A tryptophan, sharing a patch of strands with several tyrosines and bordered by charged loops, marks the site on this target, a DUF7264 domain-containing protein from Mycobacteriales. The binder is a nanobody. All structures and outcomes here are a model's predictions, plausible but never checked by experiment.

Target sequence: MGYPTWRGDAPTRDITIYKGEDIKISGQLSRVVRDTNGAIVRDSSGRPQREPWVPPEGTEMYFVAYHKDASPDTKIPVSLDEHKFSTHIETTVAATIGDGDEFWLYIKTPDTPNGNPTVISTGTVSRRDPHGVQL

Starting nanobody: QVQLVESGGGLVQAEGSLRLSCLVSGDTFNIAFMGWYRQAPGKQREFVARINYYGNTDYADSVRGRFTISKDNSKKTLYLQMGSLQPEDTAVYYCRLAKFGSYWGQGTQVTVSS

Co-folded model of the target and the binder:
Amino acid sequence: MGYPTWRGDAPTRDITIYKGEDIKISGQLSRVVRDTNGAIVRDSSGRPQREPWVPPEGTEMYFVAYHKDASPDTKIPVSLDEHKFSTHIETTVAATIGDGDEFWLYIKTPDTPNGNPTVISTGTVSRRDPHGVQL
Amino acid sequence: QVQLVESGGGLVQAEGSLRLSCLVSGDTFNIAFMGWYRQAPGKQREFVARINYYGNTDYADSVRGRFTISKDNSKKTLYLQMGSLQPEDTAVYYCRLAKFGSYWGQGTQVTVSS
């Protein structure tokens, strides 16, 4: 299990939300390629090669928004199809996600002790409304 | 799982200082951020300050420049240094830890007298 990593390894991504629009998030899971000795296989630039990763059956993914104003966290299941993931957050829920909220994209595999979620991506929400009336 | 215990509150005169501590026990993996919130009687709990996974900080406008949030990972402790305290800072202060859900402490009372 090489991805995602915790404590400084998770990529930072910011999300921009527009008033009245759904939020769509998608991506792909990958892992570092290793040779028969367990050593990392690298490309010509010295970077680790990566390959698509299909997580174990029973794996769950979640998008979690942590609201700055202390309202309850927004936790939304993310669909997983082999190595591809996606979620579609309807406008009624998307409207509750505010400027400056922190979000984390989590994965939870059944094969870890206690099933603790792992962070795939994190970032801060930027909210842009068409008329400049802020958030 | 995770428990949060605040300390350091008390009675202080206006323009005084206090340092709040929040000790985290249990599993500290996958923390999105930690923060301080406060609630005065009859009011909703409001944001004070937070420090996220990468160490970036944010403050409510009413405390910016007077309060400083920090953490000590080796001691599993979150701090709030409060300076230039005013009576309107009187509230119960709560520690928050966000990790696949949010955890809250029981709160510590801060009372600023004139």

Numbering runs sequentially along each chain, with no antibody scheme. Each candidate makes replacements in the working design, the best binder so far, and is compared with it.

Q: What is the verdict on Tyr54Phe: tighter, looser or the same binding?

A: The same, by prediction. In CDR2, the tyrosine hydrogen-bonds to target Thr12 and the backbone of target Ala10. Phenylalanine lacks the hydroxyl and rests against target Thr122 instead, so those bonds appear dispensable. The starting design stays.

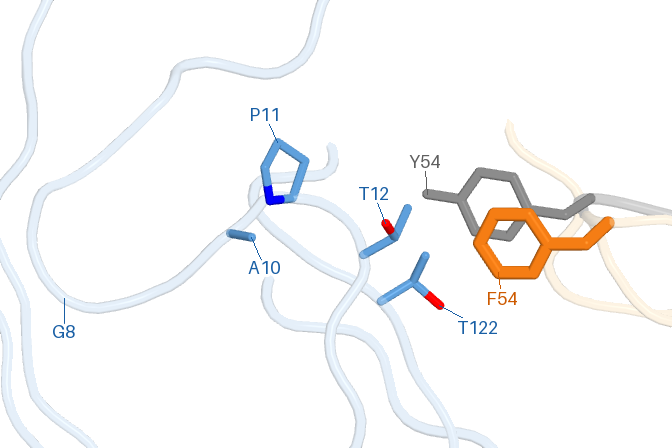
Tyr54Phe near target Ala10, Thr12 and Thr122, with the old side chain gray, the new one orange and target residues blue. Throughout, dashed lines are the polar contacts of just the one model drawn; some don't hold up in repeat predictions, and the text doesn't count them.

Q: Could Asn30Ser give the binder a tighter hold?

A: No, the predicted hold stays similar. This CDR1 asparagine lies against target Val119, which the shorter serine only grazes. That contact seems to contribute little, and Asn30 is kept.

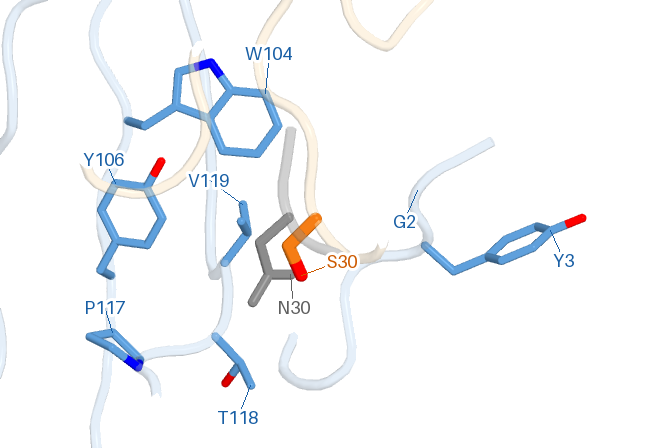
Asn30Ser beside target Trp104, Tyr106 and Val119.

Q: Suppose Tyr53Leu + Phe100Pro are swapped in. Is that an upgrade?

A: Yes, a predicted upgrade, and this becomes the working design. In CDR2, Tyr53 meets target Trp6 and Gly8, whereas leucine reaches target Gly2, Tyr3 and Trp104 as the binder shifts. In CDR3, proline gives up most of phenylalanine's broad contact and its backbone hydrogen bonds, but keeps target Tyr106. Leucine's nonpolar fit or a stiffer loop may help; their contributions cannot be separated.

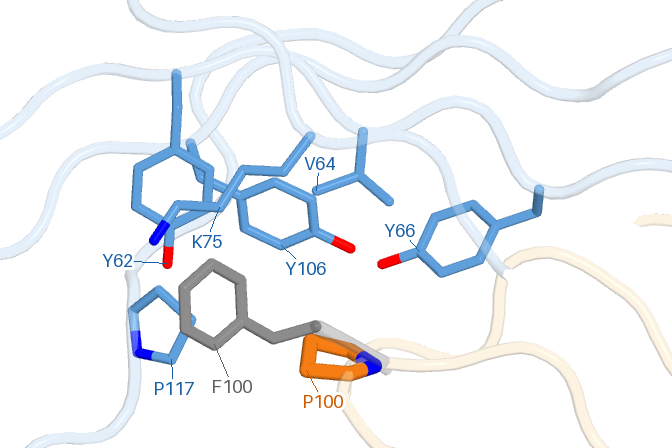
Phe100Pro among target Tyr62, Tyr66, Tyr106 and Pro117.

Q: With Asn30Glu + Tyr54Gln, is binding increased, decreased or unchanged?

A: Essentially unchanged in the model. Glutamate retains asparagine's contact with target Val119, while glutamine loses tyrosine's hydrogen bonds to target Thr12 and Thr122. Again those bonds look optional. Neither replacement is kept.

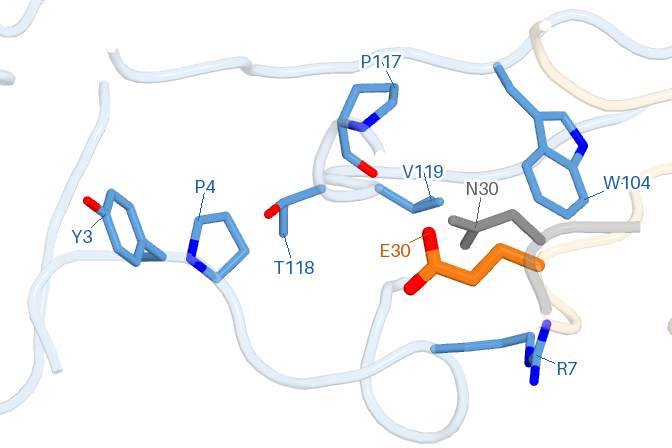
Asn30Glu near target Arg7, Trp104 and Val119.

Q: Which word fits binding with Leu53Val + Arg96Phe: stronger or weaker?

A: Much weaker, as predicted, and the model cannot place the binder reliably. Valine shortens the side chain that reaches target Trp104. Phenylalanine cannot reproduce the CDR3 arginine's salt bridge to target Asp73 or its hydrogen bond to the backbone of target His67. Either change could be responsible, and both are dropped.

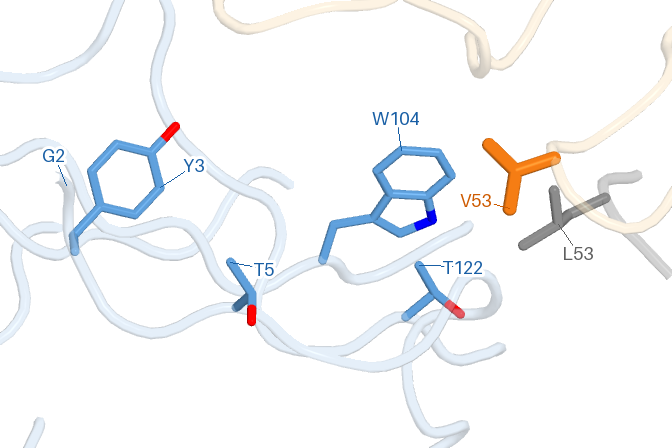
Leu53Val near target Gly2, Tyr3 and Trp104.

Q: Does Arg50Gly make binding tighter, looser or the same?

A: Far looser by prediction, with no dependable placement, so Arg50 stays. This CDR2 arginine lies along target Lys68 and hydrogen-bonds to the backbone of target Gly100. Glycine can supply neither side-chain contact and may also loosen the binder's own strand.

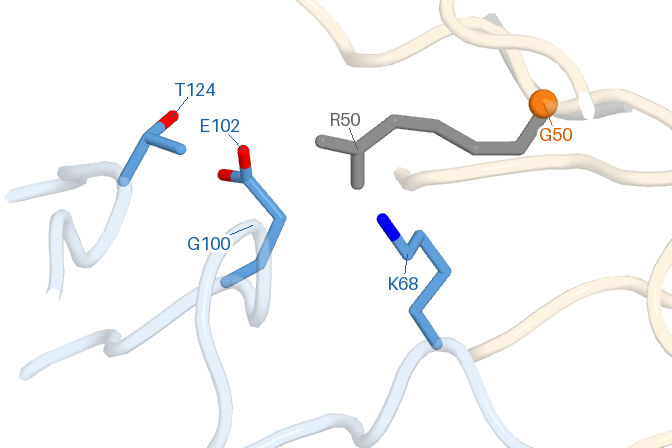
Arg50Gly laid onto the working design's pose, near target Lys68, Gly100 and Glu102.

Q: Could Leu53Pro tighten the hold on the target?

A: No, the predicted hold is far looser, and no clear binding arrangement emerges. Leucine touches target Gly2, Tyr3 and Trp104. Proline has less reach and restricts the backbone, which may distort CDR2. Leucine remains.

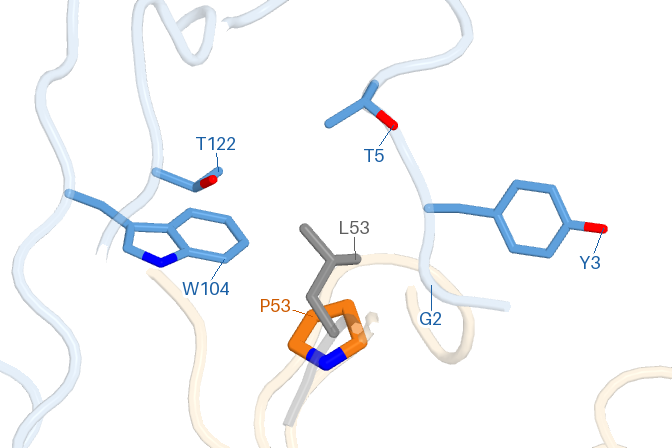
Leu53Pro laid onto the working design's pose, near target Tyr3 and Trp104.

Q: Would swapping in Phe33Leu + Lys99Phe be an upgrade?

A: Yes, the model favors it, and the pair joins the working design. In CDR1, leucine keeps phenylalanine's contacts with target Tyr66 and Glu102 and adds target Trp104. In CDR3, a lysine that scarcely meets the target becomes a ring against target Tyr106, Asn116, Pro117 and Val119. The binder shifts, and its Asn30 and Ala32 lose contacts. Better nonpolar coverage plausibly explains the pair's gain.

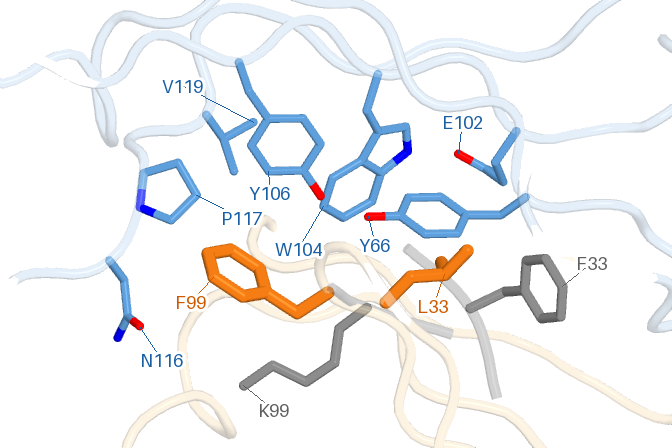
Phe33Leu + Lys99Phe against target Tyr66, Trp104, Tyr106 and Pro117.

Q: Does Phe99Leu + Pro100Leu leave binding increased, decreased or unchanged?

A: Unchanged, according to the model. Leu99 keeps target Tyr106 and Pro117 but loses target Asn116 and Val119. Leu100 adds target Lys75 and Pro117, plus backbone hydrogen bonds to target Tyr66 and Tyr106. Gains and losses may cancel, and the working design stands.

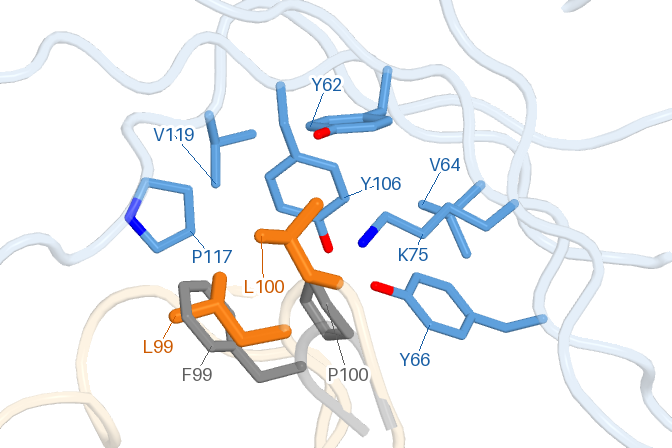
Phe99Leu + Pro100Leu near target Tyr62, Tyr66, Tyr106 and Pro117.

Q: Is binding with Arg50Val + Tyr54Phe stronger or weaker?

A: Predicted to be far weaker, with the binder's position uncertain. Arg50 now forms a salt bridge with target Glu102 besides its bond to target Gly100, and valine can offer neither. Tyr54 rests on target Ala10. Since Tyr54Phe was tolerated earlier, losing the arginine is the likelier cause. Both are discarded.

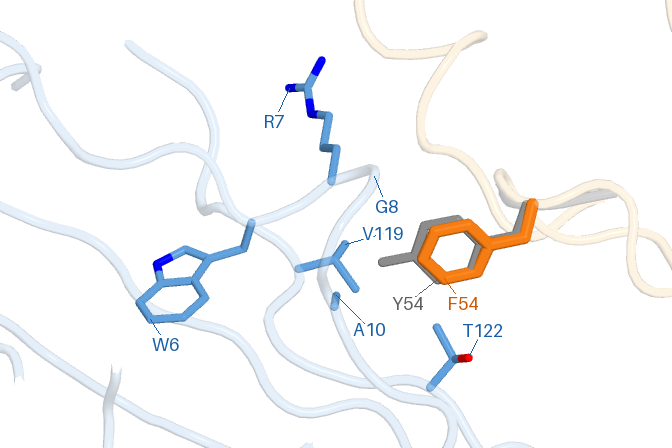
Tyr54Phe laid onto the working design's pose, near target Ala10 and Thr122.

Q: What is the verdict on Leu33Arg + Arg50Lys: tighter, looser or the same?

A: Far looser in the prediction, with no trustworthy arrangement of the complex. Arginine puts a charge where leucine fits against target Tyr66 and Trp104. Lysine retains the charge at position 50 but may not bridge target Gly100 and Glu102 as arginine's broader tip does. The effects are inseparable, and neither replacement is kept.

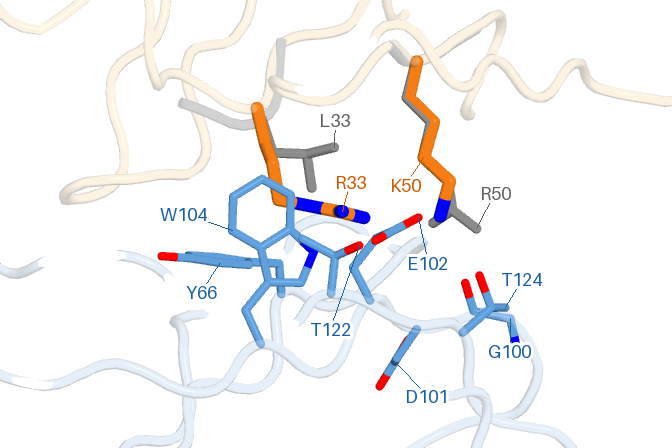
Leu33Arg + Arg50Lys laid onto the working design's pose, near target Tyr66, Gly100, Glu102 and Trp104.

Q: Could Phe99Ser give a tighter hold?

A: No, the modelled hold is similar. Serine gives up the ring's contacts and merely brushes target Tyr66 and Tyr106. The ring thus seems less important than it looks, hinting that Phe33Leu mattered in the earlier gain. Phe99 stays.

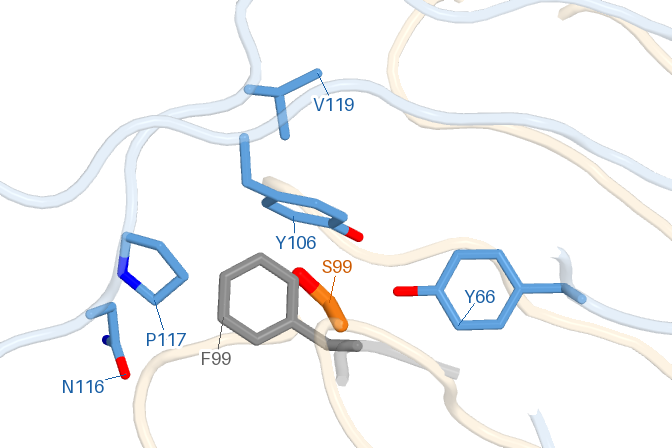
Phe99Ser near target Tyr106, Pro117 and Val119.

Q: Suppose Asp27Ser + Leu53Phe go in. Is that an upgrade?

A: No, a predicted downgrade, so both are dropped. At position 27 in CDR1, either residue only skims target Asn116. Phe53 adds target Trp6 and Thr122 to leucine's contact with target Trp104, but binder Phe99 loses target Pro117. The bulkier ring may disturb the fit, though the lost negative charge could also matter.

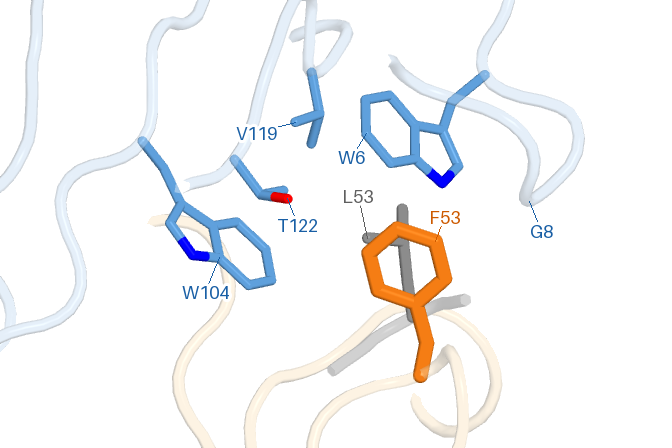
Leu53Phe among target Trp6, Trp104 and Thr122.

Q: With Ala32Phe + Leu53Phe, is binding increased, decreased or unchanged?

A: Greatly decreased, by prediction. Position 32 in CDR1 still hardly reaches target Trp104, and position 53 still rests against it. These contacts do not explain the loss, although the added rings might crowd the binder's loops. The working design stands.

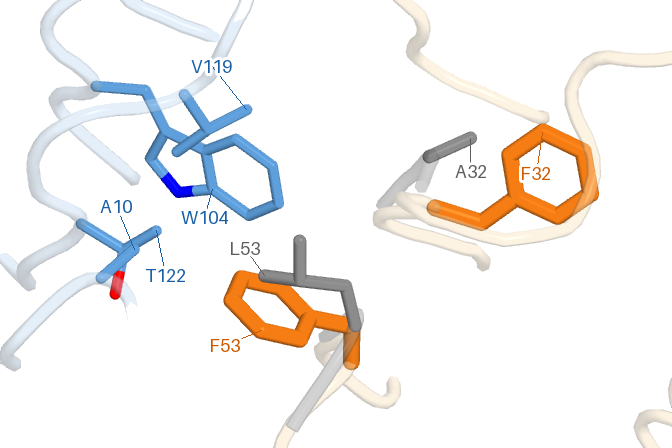
Ala32Phe + Leu53Phe near target Trp104, Val119 and Thr122.

Q: Which word suits binding with Leu53Ser + Phe99Asp: stronger or weaker?

A: Much weaker in the model, and the pair is set aside. Serine largely withdraws from target Trp104, and aspartate makes no lasting contact. Since serine at 99 was tolerated, losing the ring is probably not the whole cause. Losing Leu53, or placing a charge by the nonpolar patch, may be more costly.

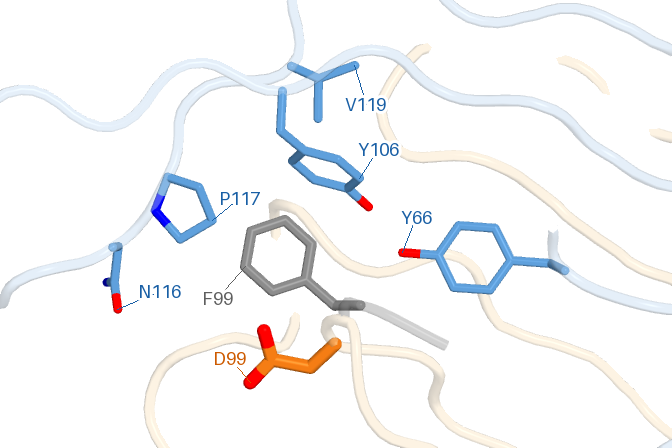
Phe99Asp near target Tyr106, Pro117 and Val119.

Q: Does Arg96Gly make binding tighter, looser or the same?

A: Far looser, the model predicts. Glycine abandons the salt bridge to target Asp73 and the bond to target His67. Binder Tyr37 and Trp104, both in the framework, also lose contact with target Lys68 and Ala70, respectively. New contacts elsewhere do not compensate, suggesting that Arg96 anchors this target loop. It stays.

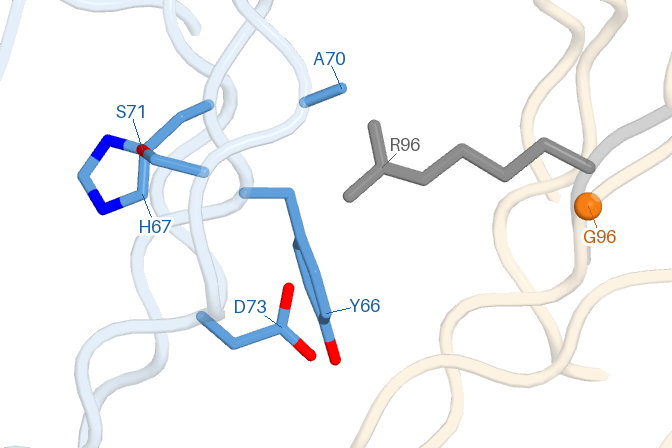
Arg96Gly near target His67, Ala70 and Asp73.

Q: Could Asn52His + Leu53Ile tighten the hold?

A: No, the predicted hold is far looser. In CDR2, histidine trades asparagine's contact with target Trp104 for a hydrogen bond to target Glu102, while isoleucine still meets the tryptophan. A bulkier residue at 52 or different branching at 53 may spoil the fit. Neither is kept.

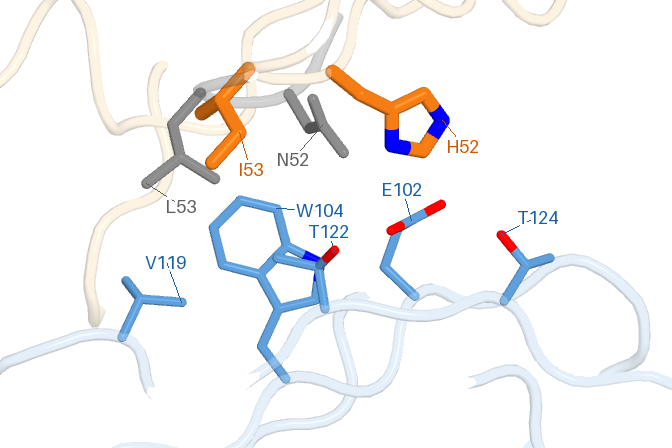
Asn52His + Leu53Ile beside target Glu102 and Trp104.

Q: Would swapping in Ile31Glu be an upgrade?

A: Yes, a predicted upgrade, and it joins the working design. Both residues at this CDR1 position only graze target Trp104 and Val119, so direct contact does not explain it. Binder Asp27 gains a hydrogen bond to target Asn114, and binder Pro100 a backbone bond to target Tyr66, suggesting that the loops settle more favorably.

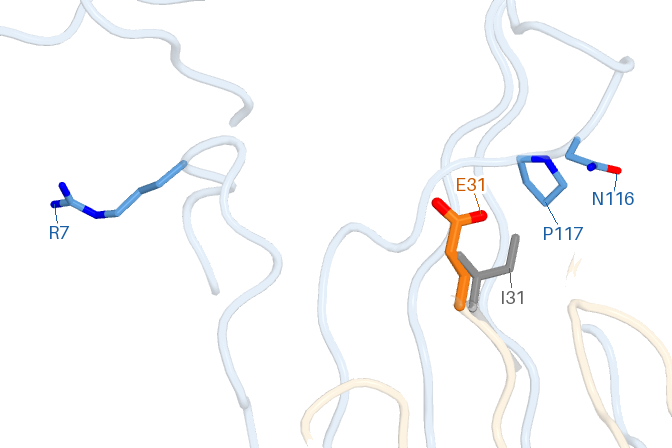
Ile31Glu near target Arg7, Asn116 and Pro117.

The best design overall carries Ile31Glu + Phe33Leu + Tyr53Leu + Lys99Phe + Phe100Pro. Its predicted binding is far better than the starting nanobody's, and its interface is modelled with confidence.

Final nanobody: QVQLVESGGGLVQAEGSLRLSCLVSGDTFNEALMGWYRQAPGKQREFVARINLYGNTDYADSVRGRFTISKDNSKKTLYLQMGSLQPEDTAVYYCRLAFPGSYWGQGTQVTVSS

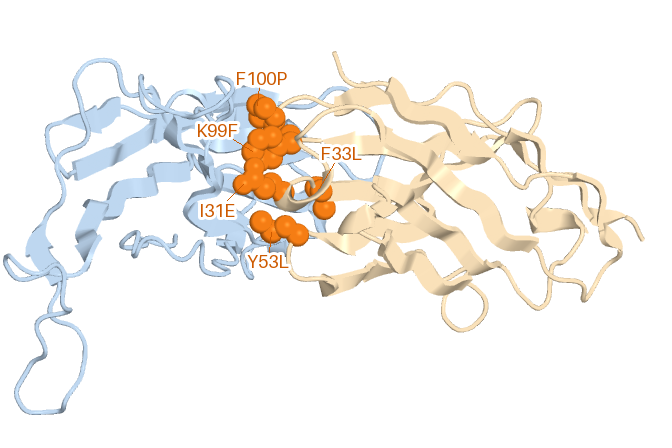
The final complex, with the target pale blue, the binder pale orange and side chains that differ from the start as orange spheres.

Q: What does this target want from a binder?

A: The predictions favor a nonpolar center held between charged anchors. Binder Arg50 pairs with target Glu102 and Gly100, and binder Arg96 with target Asp73; every candidate replacing either arginine fares far worse. Between them, leucines at binder positions 33 and 53, with Asn52 alongside, cover target Trp104, and Leu33 also meets target Tyr66. In the framework and at the end of CDR2, binder Tyr37, Phe47 and Asp58 engage target Lys68, though none is tested.

Binder Phe99 and Pro100 cover target Tyr106 and Pro117, with room for alternatives. Positions 30 and 54 are tolerant, and glutamate is favored over isoleucine at 31.

The predictions argue against removing either arginine or putting proline at 53. From paired replacements only, they also caution against other departures from Leu53, bulk at 32 or 52, arginine at 33 and aspartate at 99. Extra contacts alone do not guarantee better predicted binding.